# Editing a minibinder against a TIGR02453 family protein

The target is a TIGR02453 family protein from Bacteroidota.

Target sequence: MFDSTRLKMEKVIAFLSALKENNNRSWFEANKDWYLESRHEFMQLTGEIIKQIALFDPSIGLLTAKDCVFRIYRDVRFSHDKSPYKTNMGAYLSRGDKKSRYAGYYLHLEPDASMAAGGKWMPQANELKLIRLEIFNYPAEFISILNNIEFRKRFTLQVNEKLKKSPLNFPAEFEHVELIKYKSYTVSLSIPDEITLKDELISTVVEAFRAMSPFINFLNRALDEI

Starting binder: DRLRRLLRLLRRFERRLERLVRRAARHMDPADQQEFHWQLMAIQQRTGDDESDMDRAFKAYMQLYKYLAEFLRHADDDDDDDDDRRRRRRR

This is the structural model for those sequences.
Amino acid sequence: MFDSTRLKMEKVIAFLSALKENNNRSWFEANKDWYLESRHEFMQLTGEIIKQIALFDPSIGLLTAKDCVFRIYRDVRFSHDKSPYKTNMGAYLSRGDKKSRYAGYYLHLEPDASMAAGGKWMPQANELKLIRLEIFNYPAEFISILNNIEFRKRFTLQVNEKLKKSPLNFPAEFEHVELIKYKSYTVSLSIPDEITLKDELISTVVEAFRAMSPFINFLNRALDEI
Amino acid sequence: DRLRRLLRLLRRFERRLERLVRRAARHMDPADQQEFHWQLMAIQQRTGDDESDMDRAFKAYMQLYKYLAEFLRHADDDDDDDDDRRRRRRR
């Protein structure tokens, strides 16, 4: 076993690259040991990241990598799909486990598409109302989070789909109405493949999560009112 | 100008996919639902201004669309079968 604080994700990226070109059961079973080694290294990376996040977000501290890491198999319960495997490895770190309804931190490893991301994606109507209310009641705090230099140099709020008008039950003349028009509250930072192959991967990810943690905490404070 | 048109088309397709994801989420395991949403974001993060990045994004989105369409068709069939069984039992 290699020390997780020194992990480079070379095996993970190489495995996923090969899987992209050979996404079928025969190839996967023939390369099962390669997958298991790659998954084990990703689990070690995730465990180390959990330890470091816990220093600034204690709600993460009792998670294990197993609580957070997603399976490689695609959901085929309702599909006859012939491409049975995901081409990424991912971990979601939030209060509870990867099924949590709270905002959280997401690590994504995939050739040409790795990222450190977080927030709350497509909240339910009642959850979204609570998040918007928190922003409406504490706009200066939310703006300060978004304008923090470590946050701003890495992130902007992801624009997926926004309302054109003020949300229902919020005044149109609210000075910061644009901040409550989002349908999701998420941010992301691309991780170049060259970084995934270096010792700097852990620090790159942890510093991104550190920079976003006030944003995550703000969202979860709102969501605690459920 | 041509690249701007391609980007607008890509963004329209992304919005259609998001609606399909919302519909599919009701039938997914919560863990799969969570990761699926982040997989969408990873594709969006890769979309740049050059034609090569957009082509890769369209291919990824098309694979995702095919998966979602089959998923929803199969899930809807299961729901209909359950309703028919319940109605027939009451006779």

Every structure described here, and every gain, loss or tie in binding, is a computed estimate rather than a measurement.

## Where binder helices 2 and 3 meet the target

Round 1 applies L40F/H74Y/R88E to the starting binder, our first reference, and the predicted bond with the target is stronger. In helix 2, F40 takes over the leucine's contact with target W121, and in helix 3, Y74 takes over the histidine's contact with target F78. Binder position 88 has no lasting contact before or after. Larger rings may cover these aromatic partners better, but the edits cannot be credited separately. All three are carried forward.

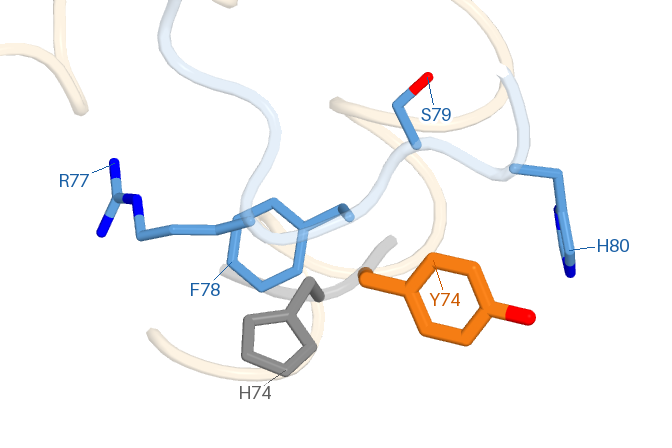
H74Y near target F78 and H80, with the old side chain in gray, the new one in orange and target residues in blue. The close-ups each come from a single predicted structure, whose polar contacts are dashed; the description keeps to bonds found in a majority of the models.

In round 2, the E35K/M41K variant is predicted to bind far worse, and the reference stays. No reliable pose emerges, so we can reason only from the old contacts. Binder E35 forms a salt bridge with target K86 and a hydrogen bond with N88, while binder M41 nestles among target M115, Q158 and T186 to S188. The lysines would plausibly set like charges together at the first site and bury a charge at the second.

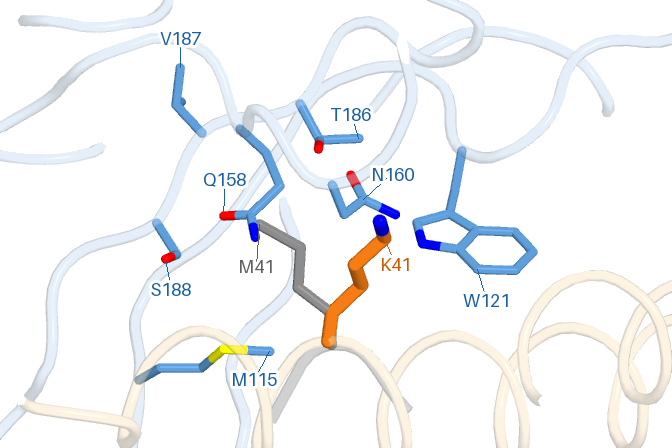
M41K near target M115, Q158 and T186, with the variant laid onto the earlier design's pose.

Round 3 tests Y67R, which is expected to bind more weakly than the reference. The tyrosine, in helix 3, lies against target R74 and S79 and hydrogen-bonds to the backbone of target D75. Arginine loses that bond and brings its positive charge close to target R74, a likely source of repulsion. Y67 stays.

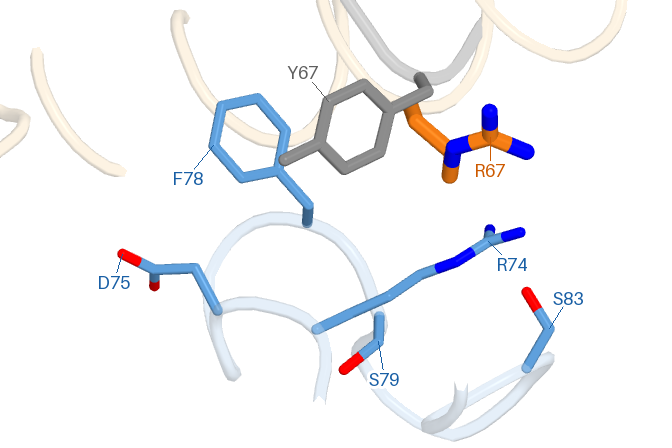
Y67R beside target R74, D75 and F78.

With Y74F in round 4, the modelled bond is about as strong as in the reference. Either ring rests against target F78, which suggests that the tyrosine's hydroxyl adds little. The reference keeps Y74.

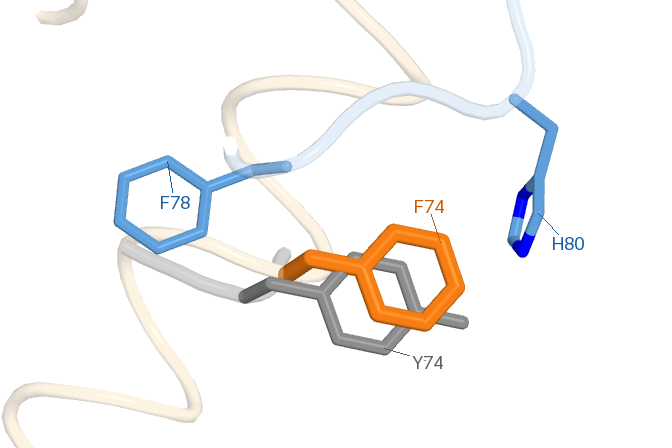
Y74F beside target F78 and H80.

## Polar contacts and the surrounding positions

In round 5, the E35Q/E70Q/A75T variant is predicted to bind worse, and it is set aside. Binder Q35 hydrogen-bonds to target K86, N88 and Y106, but being neutral it cannot keep the salt bridge. In helix 3, Q70 trades hydrogen bonds with target H80 for one to the backbone of target D75, and T75 loses the alanine's contact with target F78. The new bonds apparently do not repay these combined losses.

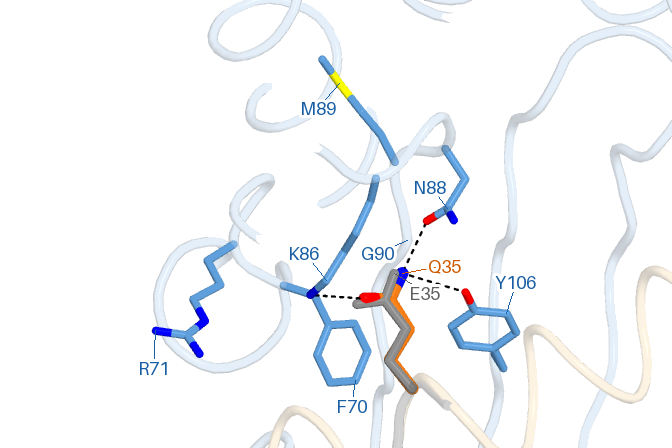
E35Q among target F70, K86, N88 and Y106.

Round 6 brings P30I/Q39F/Y74L, which is expected to bind far more weakly and is dropped. The variant has no trustworthy pose. In the reference, binder P30 touches target K99, Q39 hydrogen-bonds to target N88, and Y74 meets target F78. Phenylalanine cannot make the glutamine's bond and leucine has no aromatic face, but which edit does the damage is unresolved.

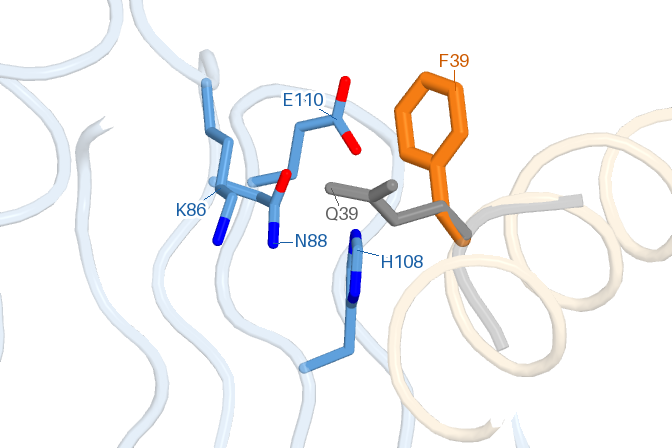
Q39F near target K86, N88 and H108.

For E18L/M41R in round 7, the predicted bond is weaker, so the reference stands. In helix 1, L18 removes a negative charge near target E161 and touches target W121, which looks helpful. Binder R41 keeps the methionine's contacts with target M115 and Q158 and makes hydrogen bonds to Q158, T186 and S188. Alongside round 2, this hints that position 41 prefers nonpolar packing to a positive charge, though neither round isolates it.

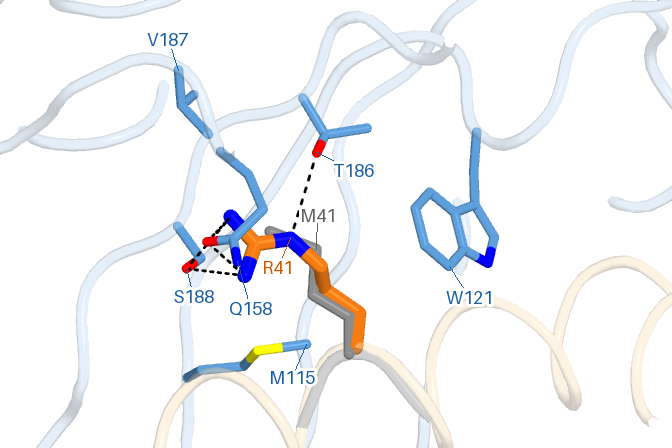
M41R among target M115, Q158, T186 and S188.

In round 8, the R86M variant is predicted to bind about equally. This position in binder helix 4 makes no lasting contact with the target as either residue, which fits the tie. The edit is not kept.

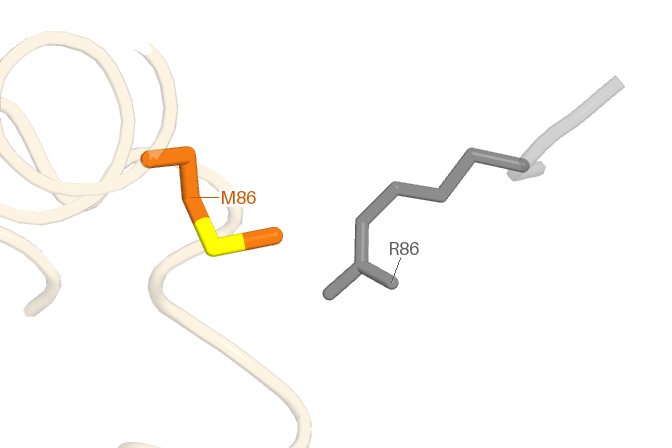
R86M, with the old binder laid onto the new pose and no target residue close enough to draw.

Round 9 pairs Q45A/Y74F, and the expected binding is on par with the reference. Binder Q45, in the loop after helix 2, touches target M115 and hydrogen-bonds to S190 and the backbone of A113. Alanine retains only a bond from its own backbone to target S190, while F74 touches target F78 and H80. Since Y74F alone is neutral, the glutamine side chain seems dispensable. Neither edit is carried forward.

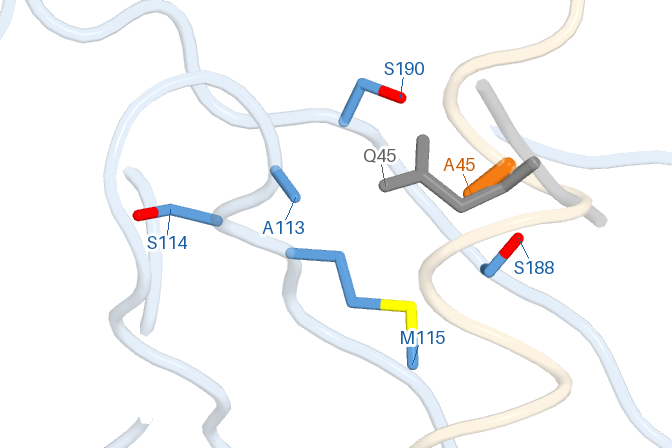
Q45A near target A113, M115 and S190.

## Binder helix 2 from position 31 to 39

With A31T/W38F in round 10, the computed bond is far weaker, and the variant is discarded. Binder T31 keeps the alanine's partners, target F70 and K98. Binder W38 spans target Y92, Y106, A117, G118, G119 and T186, where the glycines leave room for a broad ring. Phenylalanine still meets both tyrosines but leaves the rest for target F70 and W121. Poorer filling of this pocket is a plausible cause, although T31 may share the blame.

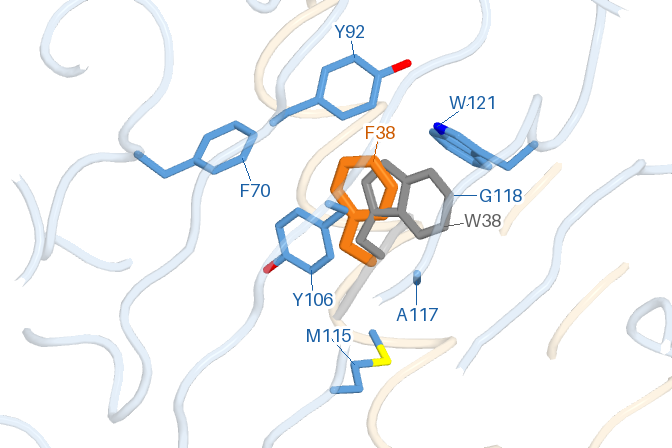
W38F among target Y92, Y106, A117 and W121.

In round 11, the A31Q/Q39N variant is predicted to bind far worse, and it is also discarded. Binder Q31 still touches target F70 and K98, and N39 still hydrogen-bonds to target N88, so the local contacts explain little. Elsewhere, binder H27, D32 and E35 lose polar links to target R77, K86 and N88, respectively. More bulk at 31 or a shorter reach at 39 may shift the helix.

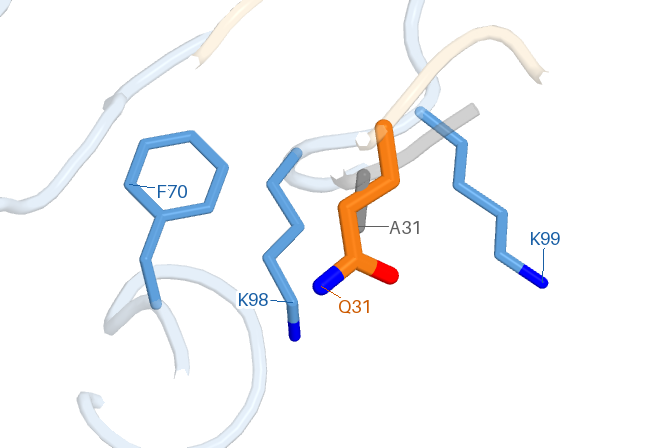
A31Q beside target F70, K98 and K99.

Round 12 combines A31L/D32S/E70N, and the variant is expected to bind far more weakly than the reference. Binder L31 keeps the same neighbors, but S32 gives up the aspartate's salt bridges with target R71 and K86. In helix 3, N70 bonds to the backbone of target F78 in place of H80. Lost charge pairing could explain the drop, as could enlarging position 31 again. The reference is unchanged.

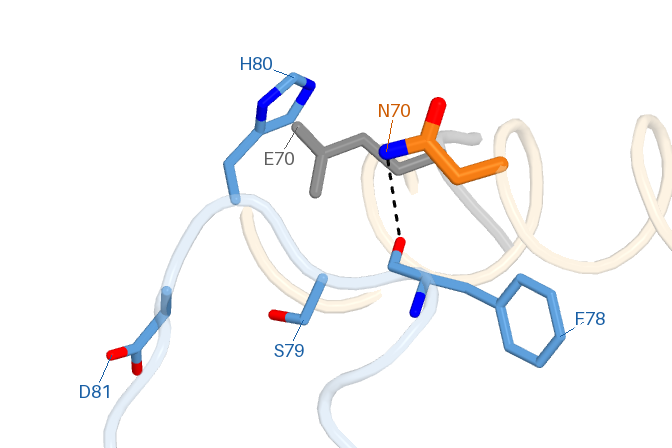
E70N near target F78, S79 and H80.

For W38M in round 13, the predicted bond is far weaker, and no credible pose is found. This lone edit shows how much the model depends on binder W38. A narrow, flexible methionine is hydrophobic too, but presumably cannot replace the flat ring against target Y92, Y106 and A117 to G119. W38 stays.

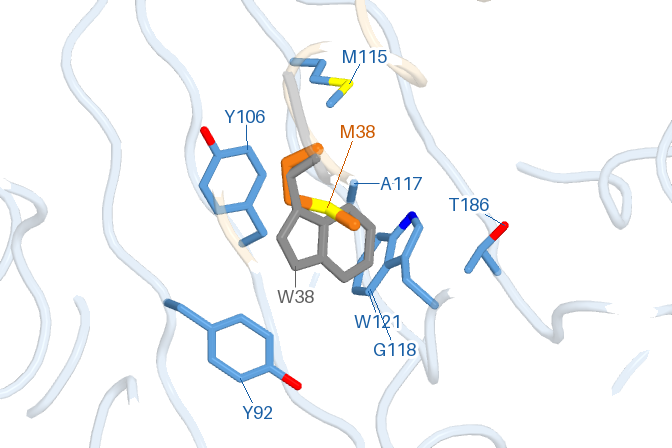
W38M near target Y92, Y106, G118 and T186.

## The end of binder helix 2 and the following loop

In round 14, the M41F/Q45I variant is predicted to bind better. Binder F41 keeps most of the methionine's partners, losing target V187 but reaching A117 and W121. Binder I45 exchanges the glutamine's hydrogen bonds for packing against target M115 and Q158. In helix 1, R22 also gains bonds to the backbone of target M122 and P123. Fuller nonpolar coverage is a reasonable explanation, though the credit cannot be divided. This variant becomes the reference.

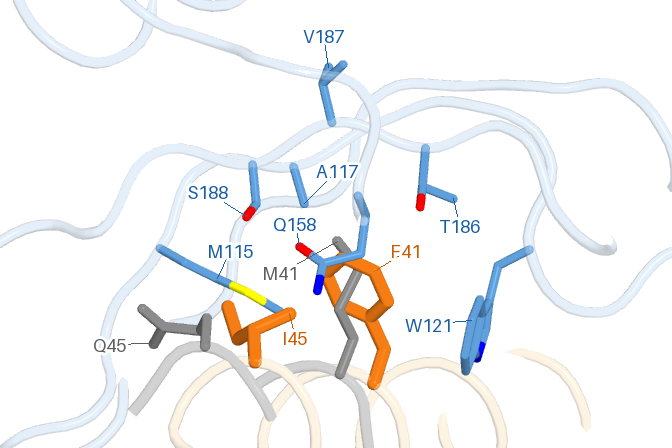
M41F/Q45I near target M115, A117, W121 and Q158.

Round 15 tests T47P, which is expected to bind more strongly than the reference. Neither residue at this loop position holds a contact with the target, so any effect is likely indirect, perhaps through proline stiffening the loop. Binder R11 gains a hydrogen bond to the backbone of target V159, while I45 leaves target M115 and binder D32 loses its bridge to target K86. The edit is kept.

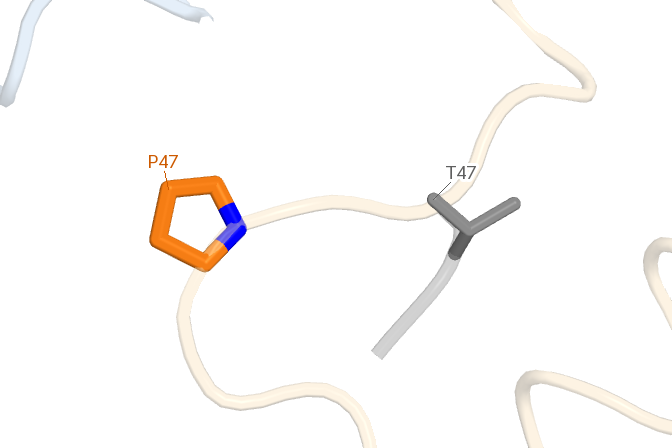
T47P, with the old binder laid onto the new pose and no target residue close enough to draw.

## What this target wants from a binder

The best design carries L40F/M41F/Q45I/T47P/H74Y/R88E. It is predicted to bind far better than the start, with a confidently modelled interface.

Final binder: DRLRRLLRLLRRFERRLERLVRRAARHMDPADQQEFHWQFFAIQIRPGDDESDMDRAFKAYMQLYKYLAEFLRYADDDDDDDDDRRRERRR

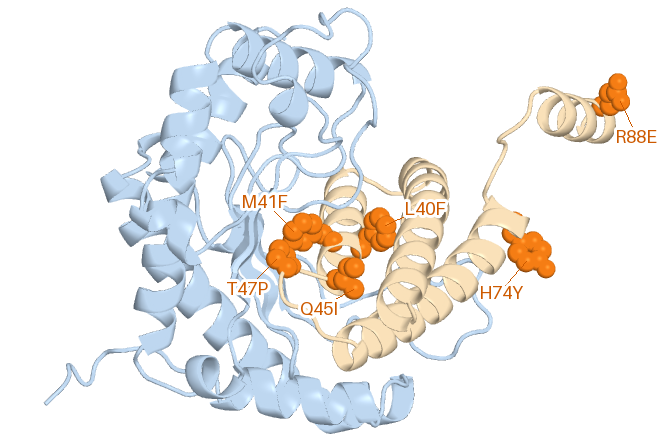
The final complex, with the target in pale blue, the binder in pale orange and side chains that differ from the start as orange spheres.

The predictions favor an aromatic core on binder helix 2. The clearest need is tryptophan at 38, against target Y92 and Y106. Phenylalanines at 40 and 41, each introduced with other edits, cover target W121 and the patch around M115. Variants with a smaller residue at 38 or a positive charge at 41 all fare worse.

Beside this core, the predictions favor keeping binder D32 and E35 acidic, facing target R71 and K86, with Q39 bonding to target N88 and a small alanine at 31. These preferences come from combined edits and are less certain.

On helix 3, they favor tyrosine at 67, where arginine would sit too near the charge of target R74. Tyrosine and phenylalanine serve equally at 74, against target F78, and binder E70 is tentatively worth keeping for its link to target H80. In the loop after helix 2, position 45 tolerates nonpolar side chains, and proline is favored at 47 even without touching the target.